Biochemist: A tryptophan sits on a helix in this site, among other aromatic and charged side chains. The protein is the C-terminal domain-containing protein of the PaaX transcriptional regulator family, from Actinomycetes, and the binder is a nanobody.

Target: MQAGQARRVDPAGSAGEERDLIAQAWDLAAIRPLFTDFVERFAGLDPATDEDAFVARLRMVHAWRLVFDRDPRLPVEFLPPDWPGTAATDLFIDNWLTWYEAADRWWRGLCAG

Starting nanobody: QVKLEESGGGLVQAGGSLRLSCAASGSVDEILLMGWFRQAPGKEREFVADISIARGRTYYADSVKGRFTIYRDNYKNTVYLQMNSLKPEDTAVYYCNALEMRIVRDYWGQGTQVTVSS

Structural biologist: Every structure and effect on binding here is a prediction, presumably a reasonable guess but never a measurement. Numbering runs sequentially along each chain, not by an antibody scheme. Edits are always in the nanobody, and each round is compared with the reference, the best design so far.

Biochemist: We begin with isoleucine 103 to threonine, in CDR3. What does the isoleucine touch?

Structural biologist: That is unknown, since the starting design has no reliable placement. The calculation favors the edit, making this the reference. The nanobody now docks with Thr103 hydrogen-bonded to target Arg65. That bond uses the backbone, so it doesn't explain the preference for threonine.

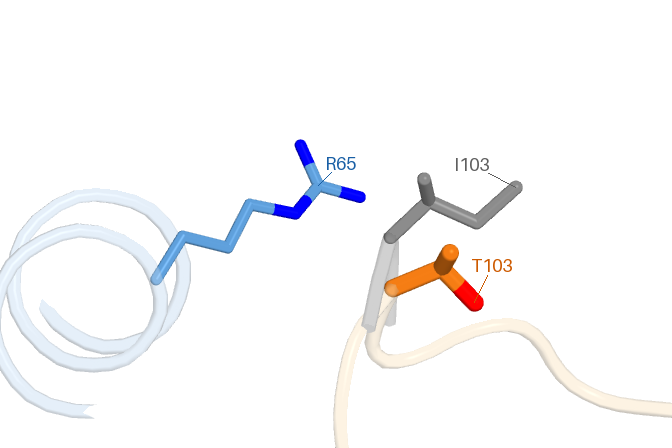
Isoleucine 103 to threonine beside Arg65, with the old side chain gray, the new one orange and target residues blue. These views use one predicted model apiece and draw its polar contacts as dashes; some don't hold up in repeat predictions, and the text doesn't count them.

Biochemist: Next come glutamate 30 to serine in CDR1, with threonine 103 to serine and aspartate 106 to asparagine in CDR3.

Structural biologist: Glu30 forms a salt bridge with target Arg73, Thr103 bonds to Arg65, and Asp106 grazes Trp96. The set is strongly disfavored, and the pose becomes uncertain. Losing the salt bridge may contribute, though it isn't tested alone.

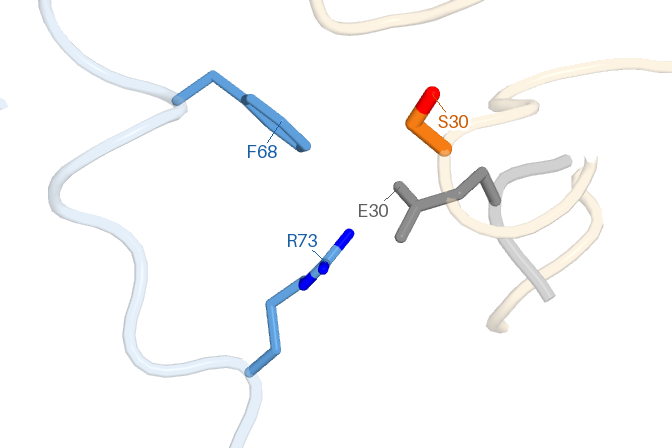
Glutamate 30 to serine, with target Phe68 and Arg73.

Biochemist: What about tyrosine 59 to glutamine in CDR2, arginine 102 to isoleucine in CDR3, and aspartate 106 to lysine?

Structural biologist: Tyr59 rests on target Ile93 and Leu97, Arg102 lies against Phe68 near the like-charged Arg73, and Asp106 brushes Trp96. The calculation disfavors the combination. No dependable pose remains to suggest why.

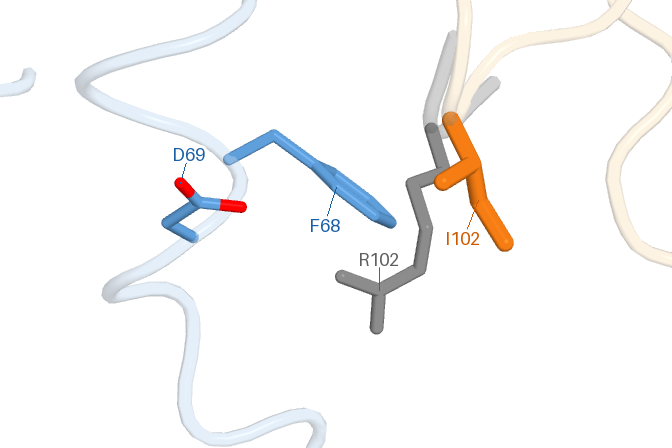
Arginine 102 to isoleucine, with target Phe68 and Asp69.

Biochemist: And methionine 34 to isoleucine in CDR1, aspartate 50 to alanine in CDR2, and arginine 102 to lysine?

Structural biologist: Met34 has no stable contact, Asp50 presses on target Leu97, and Arg102 sits on Phe68 near Arg73. This trio is strongly favored, and all three edits enter the reference. Ile34 still makes no lasting contact, Ala50 only skims Leu97, and Lys102 keeps Phe68 without crowding Arg73. The nanobody's Trp108 also gains target Tyr100. Removing a charge from beside a leucine and easing repulsion could both help, but the credit can't be divided.

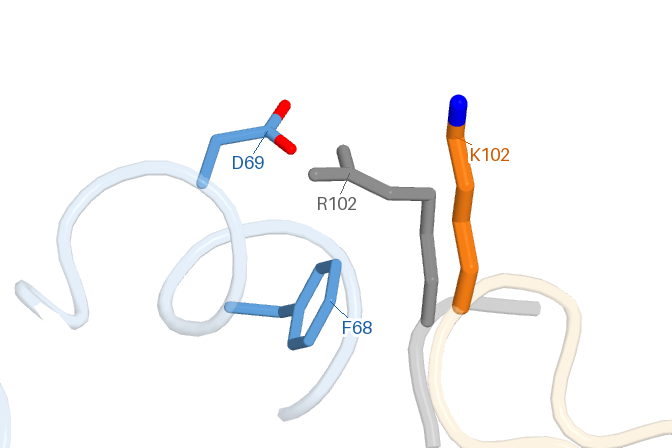
Arginine 102 to lysine, with target Phe68 and Asp69.

Biochemist: Then leucine 32 to isoleucine in CDR1, arginine 55 to glycine in CDR2, and leucine 99 to isoleucine in CDR3?

Structural biologist: Leu32 covers target Phe92 and Ile93, Arg55 touches Thr86 and pairs with Asp90, and Leu99 meets Trp96. These come out disfavored. Ile99 keeps its partner, but Ile32 loses Ile93, Gly55 holds nothing, and the nanobody's Arg57 stops packing against Asp90. A looser grip on that aspartate is one plausible cause.

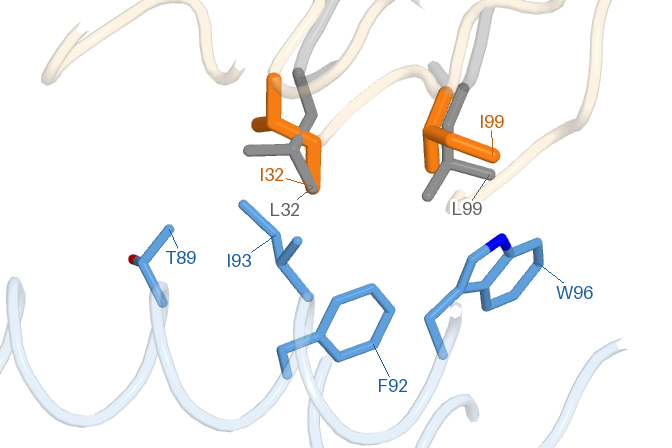
Leucine 32 to isoleucine and leucine 99 to isoleucine, with target Phe92, Ile93 and Trp96.

Biochemist: How does leucine 99 to methionine fare alone?

Structural biologist: Leu99 leans on target Trp96. The calculation is indifferent, so leucine stays. Methionine also reaches Phe92, apparently fitting without adding much.

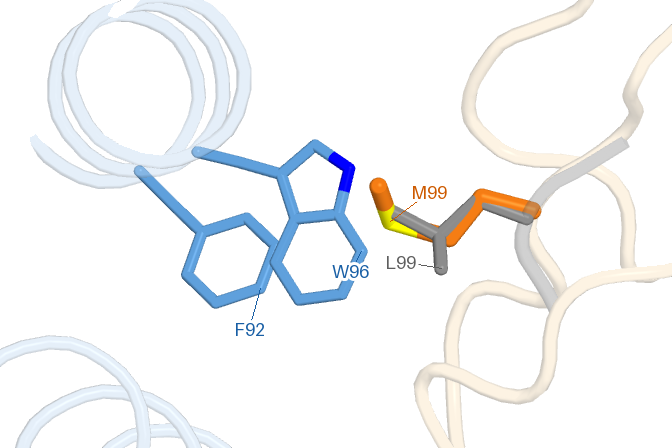
Leucine 99 to methionine, with target Phe92 and Trp96.

Biochemist: Arginine 57 to tryptophan, in CDR2?

Structural biologist: Arg57 makes salt bridges to target Asp90 and Asp94. Its replacement is disfavored. Tryptophan still lies against Asp90 but forms neither bridge, suggesting that this acidic patch needs charge more than bulk.

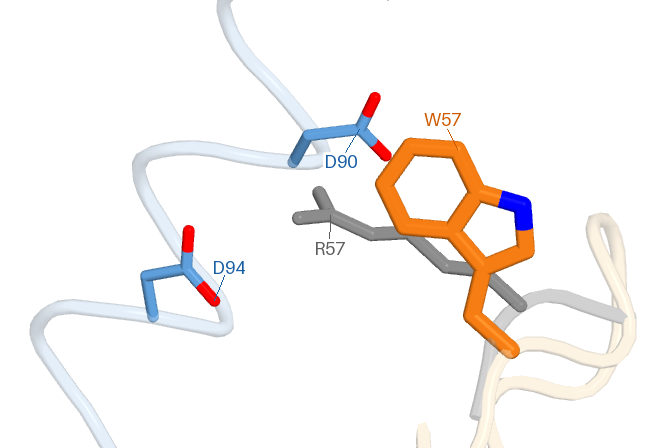
Arginine 57 to tryptophan, with target Asp90 and Asp94.

Biochemist: What happens with aspartate 106 to alanine?

Structural biologist: In the current reference, Asp106 rests against target Trp96. The edit is neither favored nor disfavored. Alanine gives up that contact, while the nanobody's Arg55 settles against Asp90. The aspartate seems to contribute little.

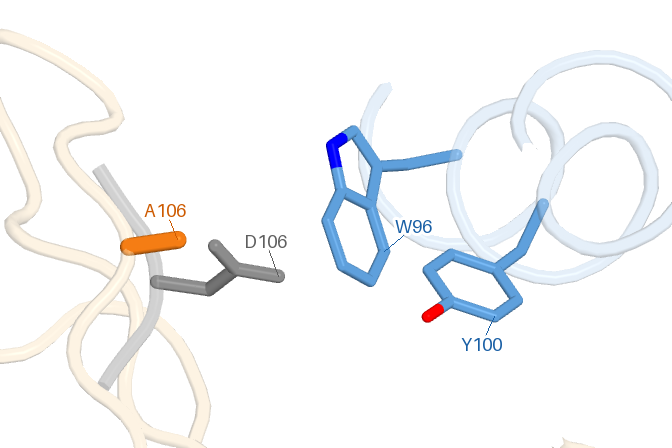
Aspartate 106 to alanine, with target Trp96 and Tyr100.

Biochemist: And aspartate 106 to asparagine, by itself?

Structural biologist: Starting from the same Trp96 contact, the calculation again shows no preference, and the reference stands. Asparagine only grazes the ring, so charge on this short side chain looks dispensable.

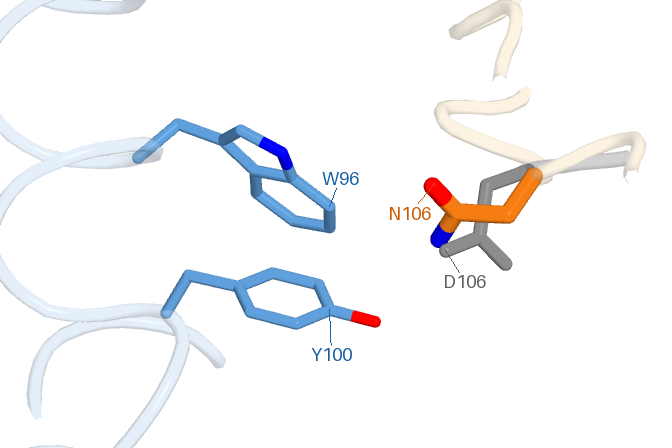
Aspartate 106 to asparagine, with target Trp96 and Tyr100.

Biochemist: Now arginine 55 to phenylalanine, tyrosine 59 to phenylalanine and, in CDR3, valine 104 to threonine.

Structural biologist: Arg55 meets target Thr86 and Asp90, Tyr59 covers Ile93 and Leu97, and Val104 nestles among Val61, Phe92 and Trp96. The calculation strongly disfavors this round. Phe55 touches Thr86 and Thr89 without the salt bridge, Phe59 adds Asp94, and Thr104 keeps valine's neighbors. The lost charge pair and a hydroxyl in a hydrophobic pocket are both suspects.

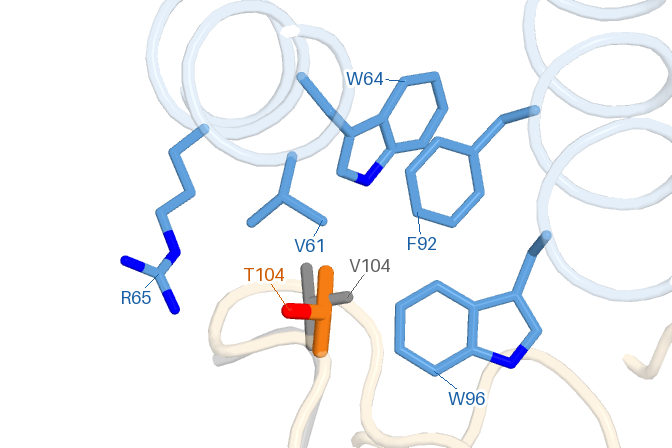
Valine 104 to threonine, with target Val61, Phe92 and Trp96.

Biochemist: What of leucine 99 to phenylalanine?

Structural biologist: Leucine's partner is target Trp96, and the swap is disfavored. The ring adds Phe92, but the nanobody's Val104 loses that residue and shifts toward Arg65, while its Met101 gains Trp64 and Phe92. A rigid ring probably displaces Val104 where flexible methionine does not.

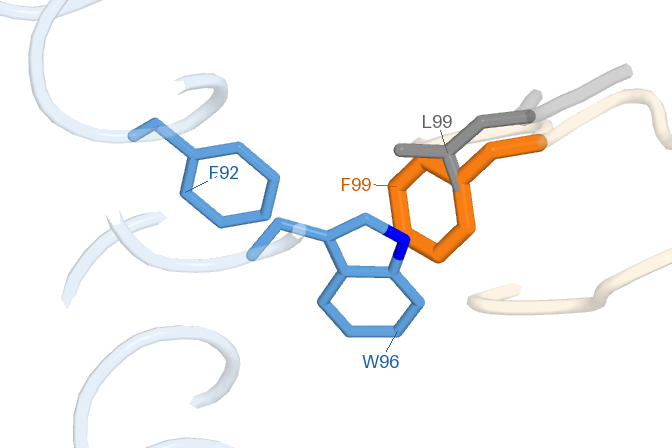
Leucine 99 to phenylalanine, with target Phe92 and Trp96.

Biochemist: Aspartate 106 to glutamate?

Structural biologist: Asp106 touches just target Trp96. Glutamate is favored by the calculation and joins the reference. It keeps Trp96, and both packs against and hydrogen-bonds to Tyr100. The extra methylene likely supplies reach that aspartate, asparagine and alanine lack.

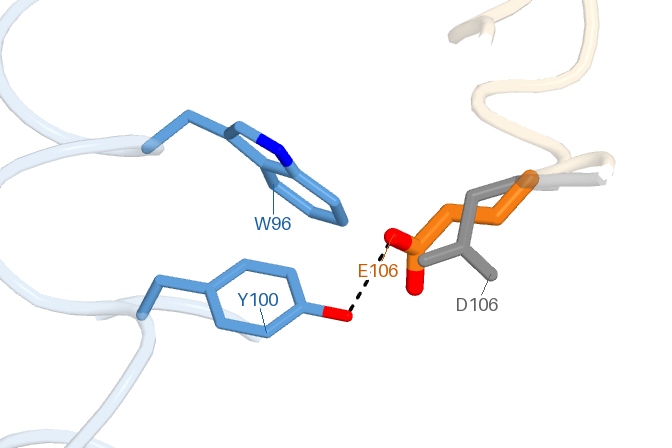
Aspartate 106 to glutamate, with target Trp96 and Tyr100.

Biochemist: Consider serine 52 to asparagine in CDR2, with methionine 101 to phenylalanine and threonine 103 to leucine in CDR3.

Structural biologist: Ser52 skims target Ile93. Met101 lies on Phe68 and bonds through its backbone to Trp64, as Thr103 does to Arg65. The result is a draw, so nothing carries forward. Asn52 sits closer to Ile93 and Phe101 keeps Phe68, though the nanobody's Lys102 loses it. Both backbone bonds survive, which may explain the tolerance.

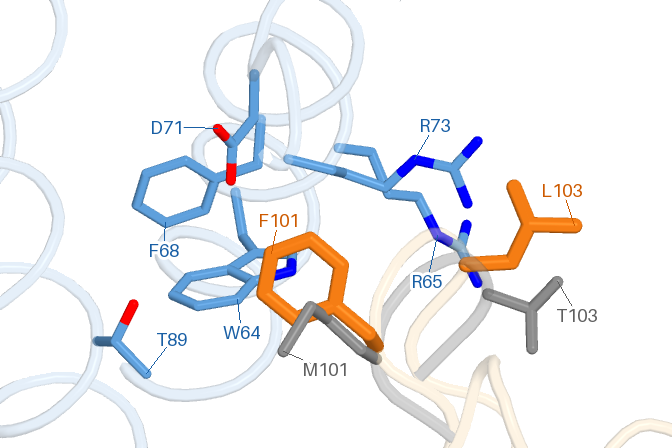
Methionine 101 to phenylalanine and threonine 103 to leucine, with target Trp64, Arg65 and Phe68.

Biochemist: Aspartate 29 to asparagine, in CDR1?

Structural biologist: Asp29 hardly reaches target Arg73. The calculation leans neither way. Asparagine makes no stable contact, as might be expected at the interface's edge.

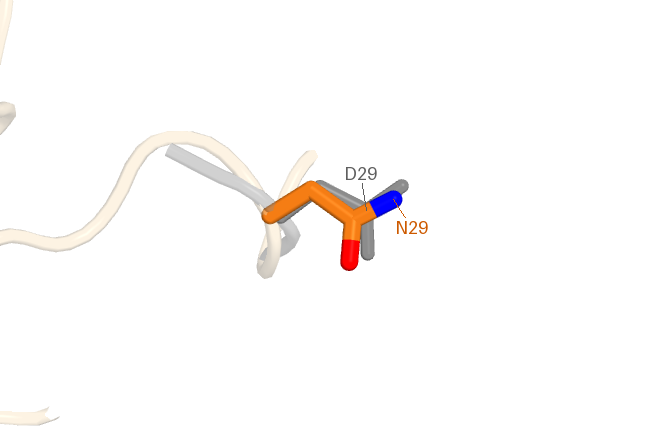
Aspartate 29 to asparagine, with no target residue close enough to draw.

Biochemist: How about tyrosine 59 to phenylalanine, leucine 99 to phenylalanine and threonine 103 to lysine together?

Structural biologist: The old residues meet target Ile93 and Leu97, Trp96, and Arg65, respectively. The group is disfavored. Those contacts persist and Phe99 adds Phe92, but the nanobody's Val104 again leaves Phe92, and its Met101 trades the backbone bond to Trp64 for packing. This resembles the effect of Phe99 alone, which could account for the result.

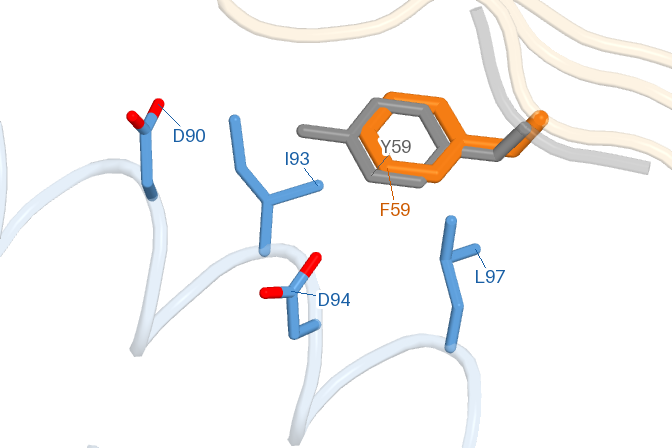
Tyrosine 59 to phenylalanine, with target Ile93, Asp94 and Leu97.

Biochemist: Then tyrosine 59 to leucine, lysine 102 to aspartate and valine 104 to phenylalanine?

Structural biologist: Tyr59 covers target Ile93 and Leu97, Lys102 touches Phe68, and Val104 contacts Val61, Phe92 and Trp96. The calculation comes down strongly against them, even though Asp102 gains a salt bridge with Arg73 and Leu59 adds Asp94. Phe104 exchanges Trp96 for Trp64 and Arg65, while the nanobody's Leu33 loses Leu97 and its Arg57 loses the Asp90 bridge. An oversized ring may be levering the interface out of position.

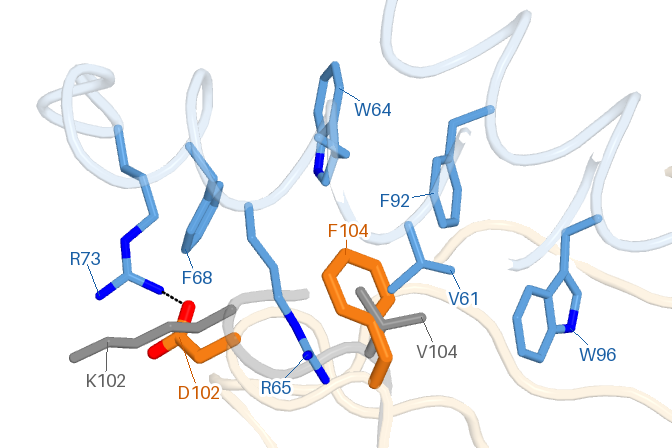
Valine 104 to phenylalanine and lysine 102 to aspartate, with target Val61, Phe68, Arg73, Phe92 and Trp96.

Biochemist: And leucine 33 to serine in CDR1, leucine 99 to tyrosine and lysine 102 to glutamate?

Structural biologist: Leu33 sits on target Ile93 and Leu97, Leu99 on Trp96, and Lys102 on Phe68. This combination is heavily disfavored, leaving no trustworthy pose. Lost hydrophobic cover and another ring at 99 might both contribute.

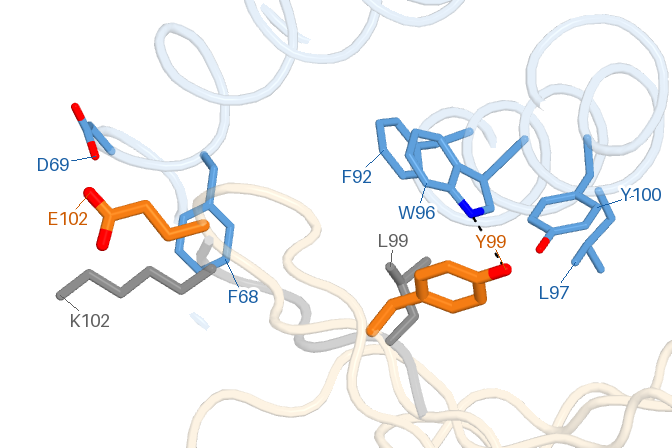
Lysine 102 to glutamate and leucine 99 to tyrosine, with target Phe68, Asp69, Phe92 and Trp96.

Biochemist: What about aspartate 29 to glutamate, leucine 32 to glycine and tyrosine 59 to arginine?

Structural biologist: Asp29 brushes target Arg73, Leu32 covers Phe92 and Ile93, and Tyr59 covers Ile93 and Leu97. The calculation finds little difference, and the reference stays. Glu29 holds nothing and Gly32 just grazes Ile93, but Arg59 keeps Leu97 and hydrogen-bonds to Thr98 and the Asp94 backbone. Elsewhere, the nanobody's Ala50 gains Leu97, its Met101 moves from Phe68 to Trp64 and Phe92, and its Trp108 loses Tyr100. Gains and losses may cancel.

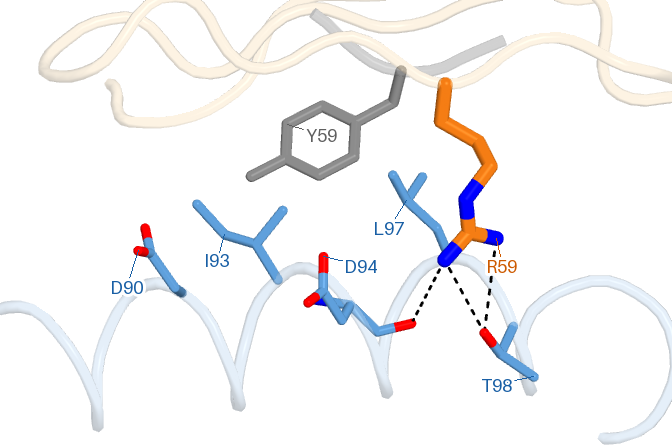
Tyrosine 59 to arginine, with target Ile93, Asp94, Leu97 and Thr98.

Biochemist: Which design is best overall?

Structural biologist: The one carrying Ile34, Ala50, Lys102, Thr103 and Glu106. It is strongly favored over the start, and its predicted interface is confident.

Final nanobody: QVKLEESGGGLVQAGGSLRLSCAASGSVDEILLIGWFRQAPGKEREFVAAISIARGRTYYADSVKGRFTIYRDNYKNTVYLQMNSLKPEDTAVYYCNALEMKTVREYWGQGTQVTVSS

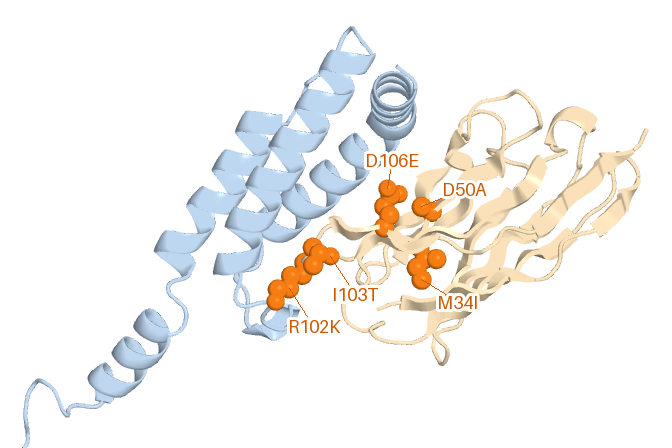
The final complex, with the target pale blue, the nanobody pale orange and side chains that differ from the start as orange spheres.

Biochemist: So what does this target want from a binder?

Structural biologist: The predictions favor moderately sized nonpolar side chains on its hydrophobic center: leucine or methionine at nanobody position 99 against Trp96, Val104 beside Val61 and Phe92, and Leu33 on Ile93 and Leu97. Backbone bonds from positions 101 and 103 hold target Trp64 and Arg65. The framework contributes too, with Phe47 on target Leu97, and Phe37 and Trp108 on Tyr100.

Around that center, they favor complementary polar groups: Arg55 and Arg57 facing target Asp90 and Asp94, Glu30 facing Arg73, and a glutamate at 106 long enough to reach Tyr100. Framework Glu44 and Arg45 pair with target Arg105 and Asp104.

They argue against phenylalanine at 99 and against giving up Arg57's charge. Removing Arg55, or making position 104 bulky or polar, also looks risky, though that evidence comes only from combined edits. Extra contacts alone are not enough, especially when they displace existing ones.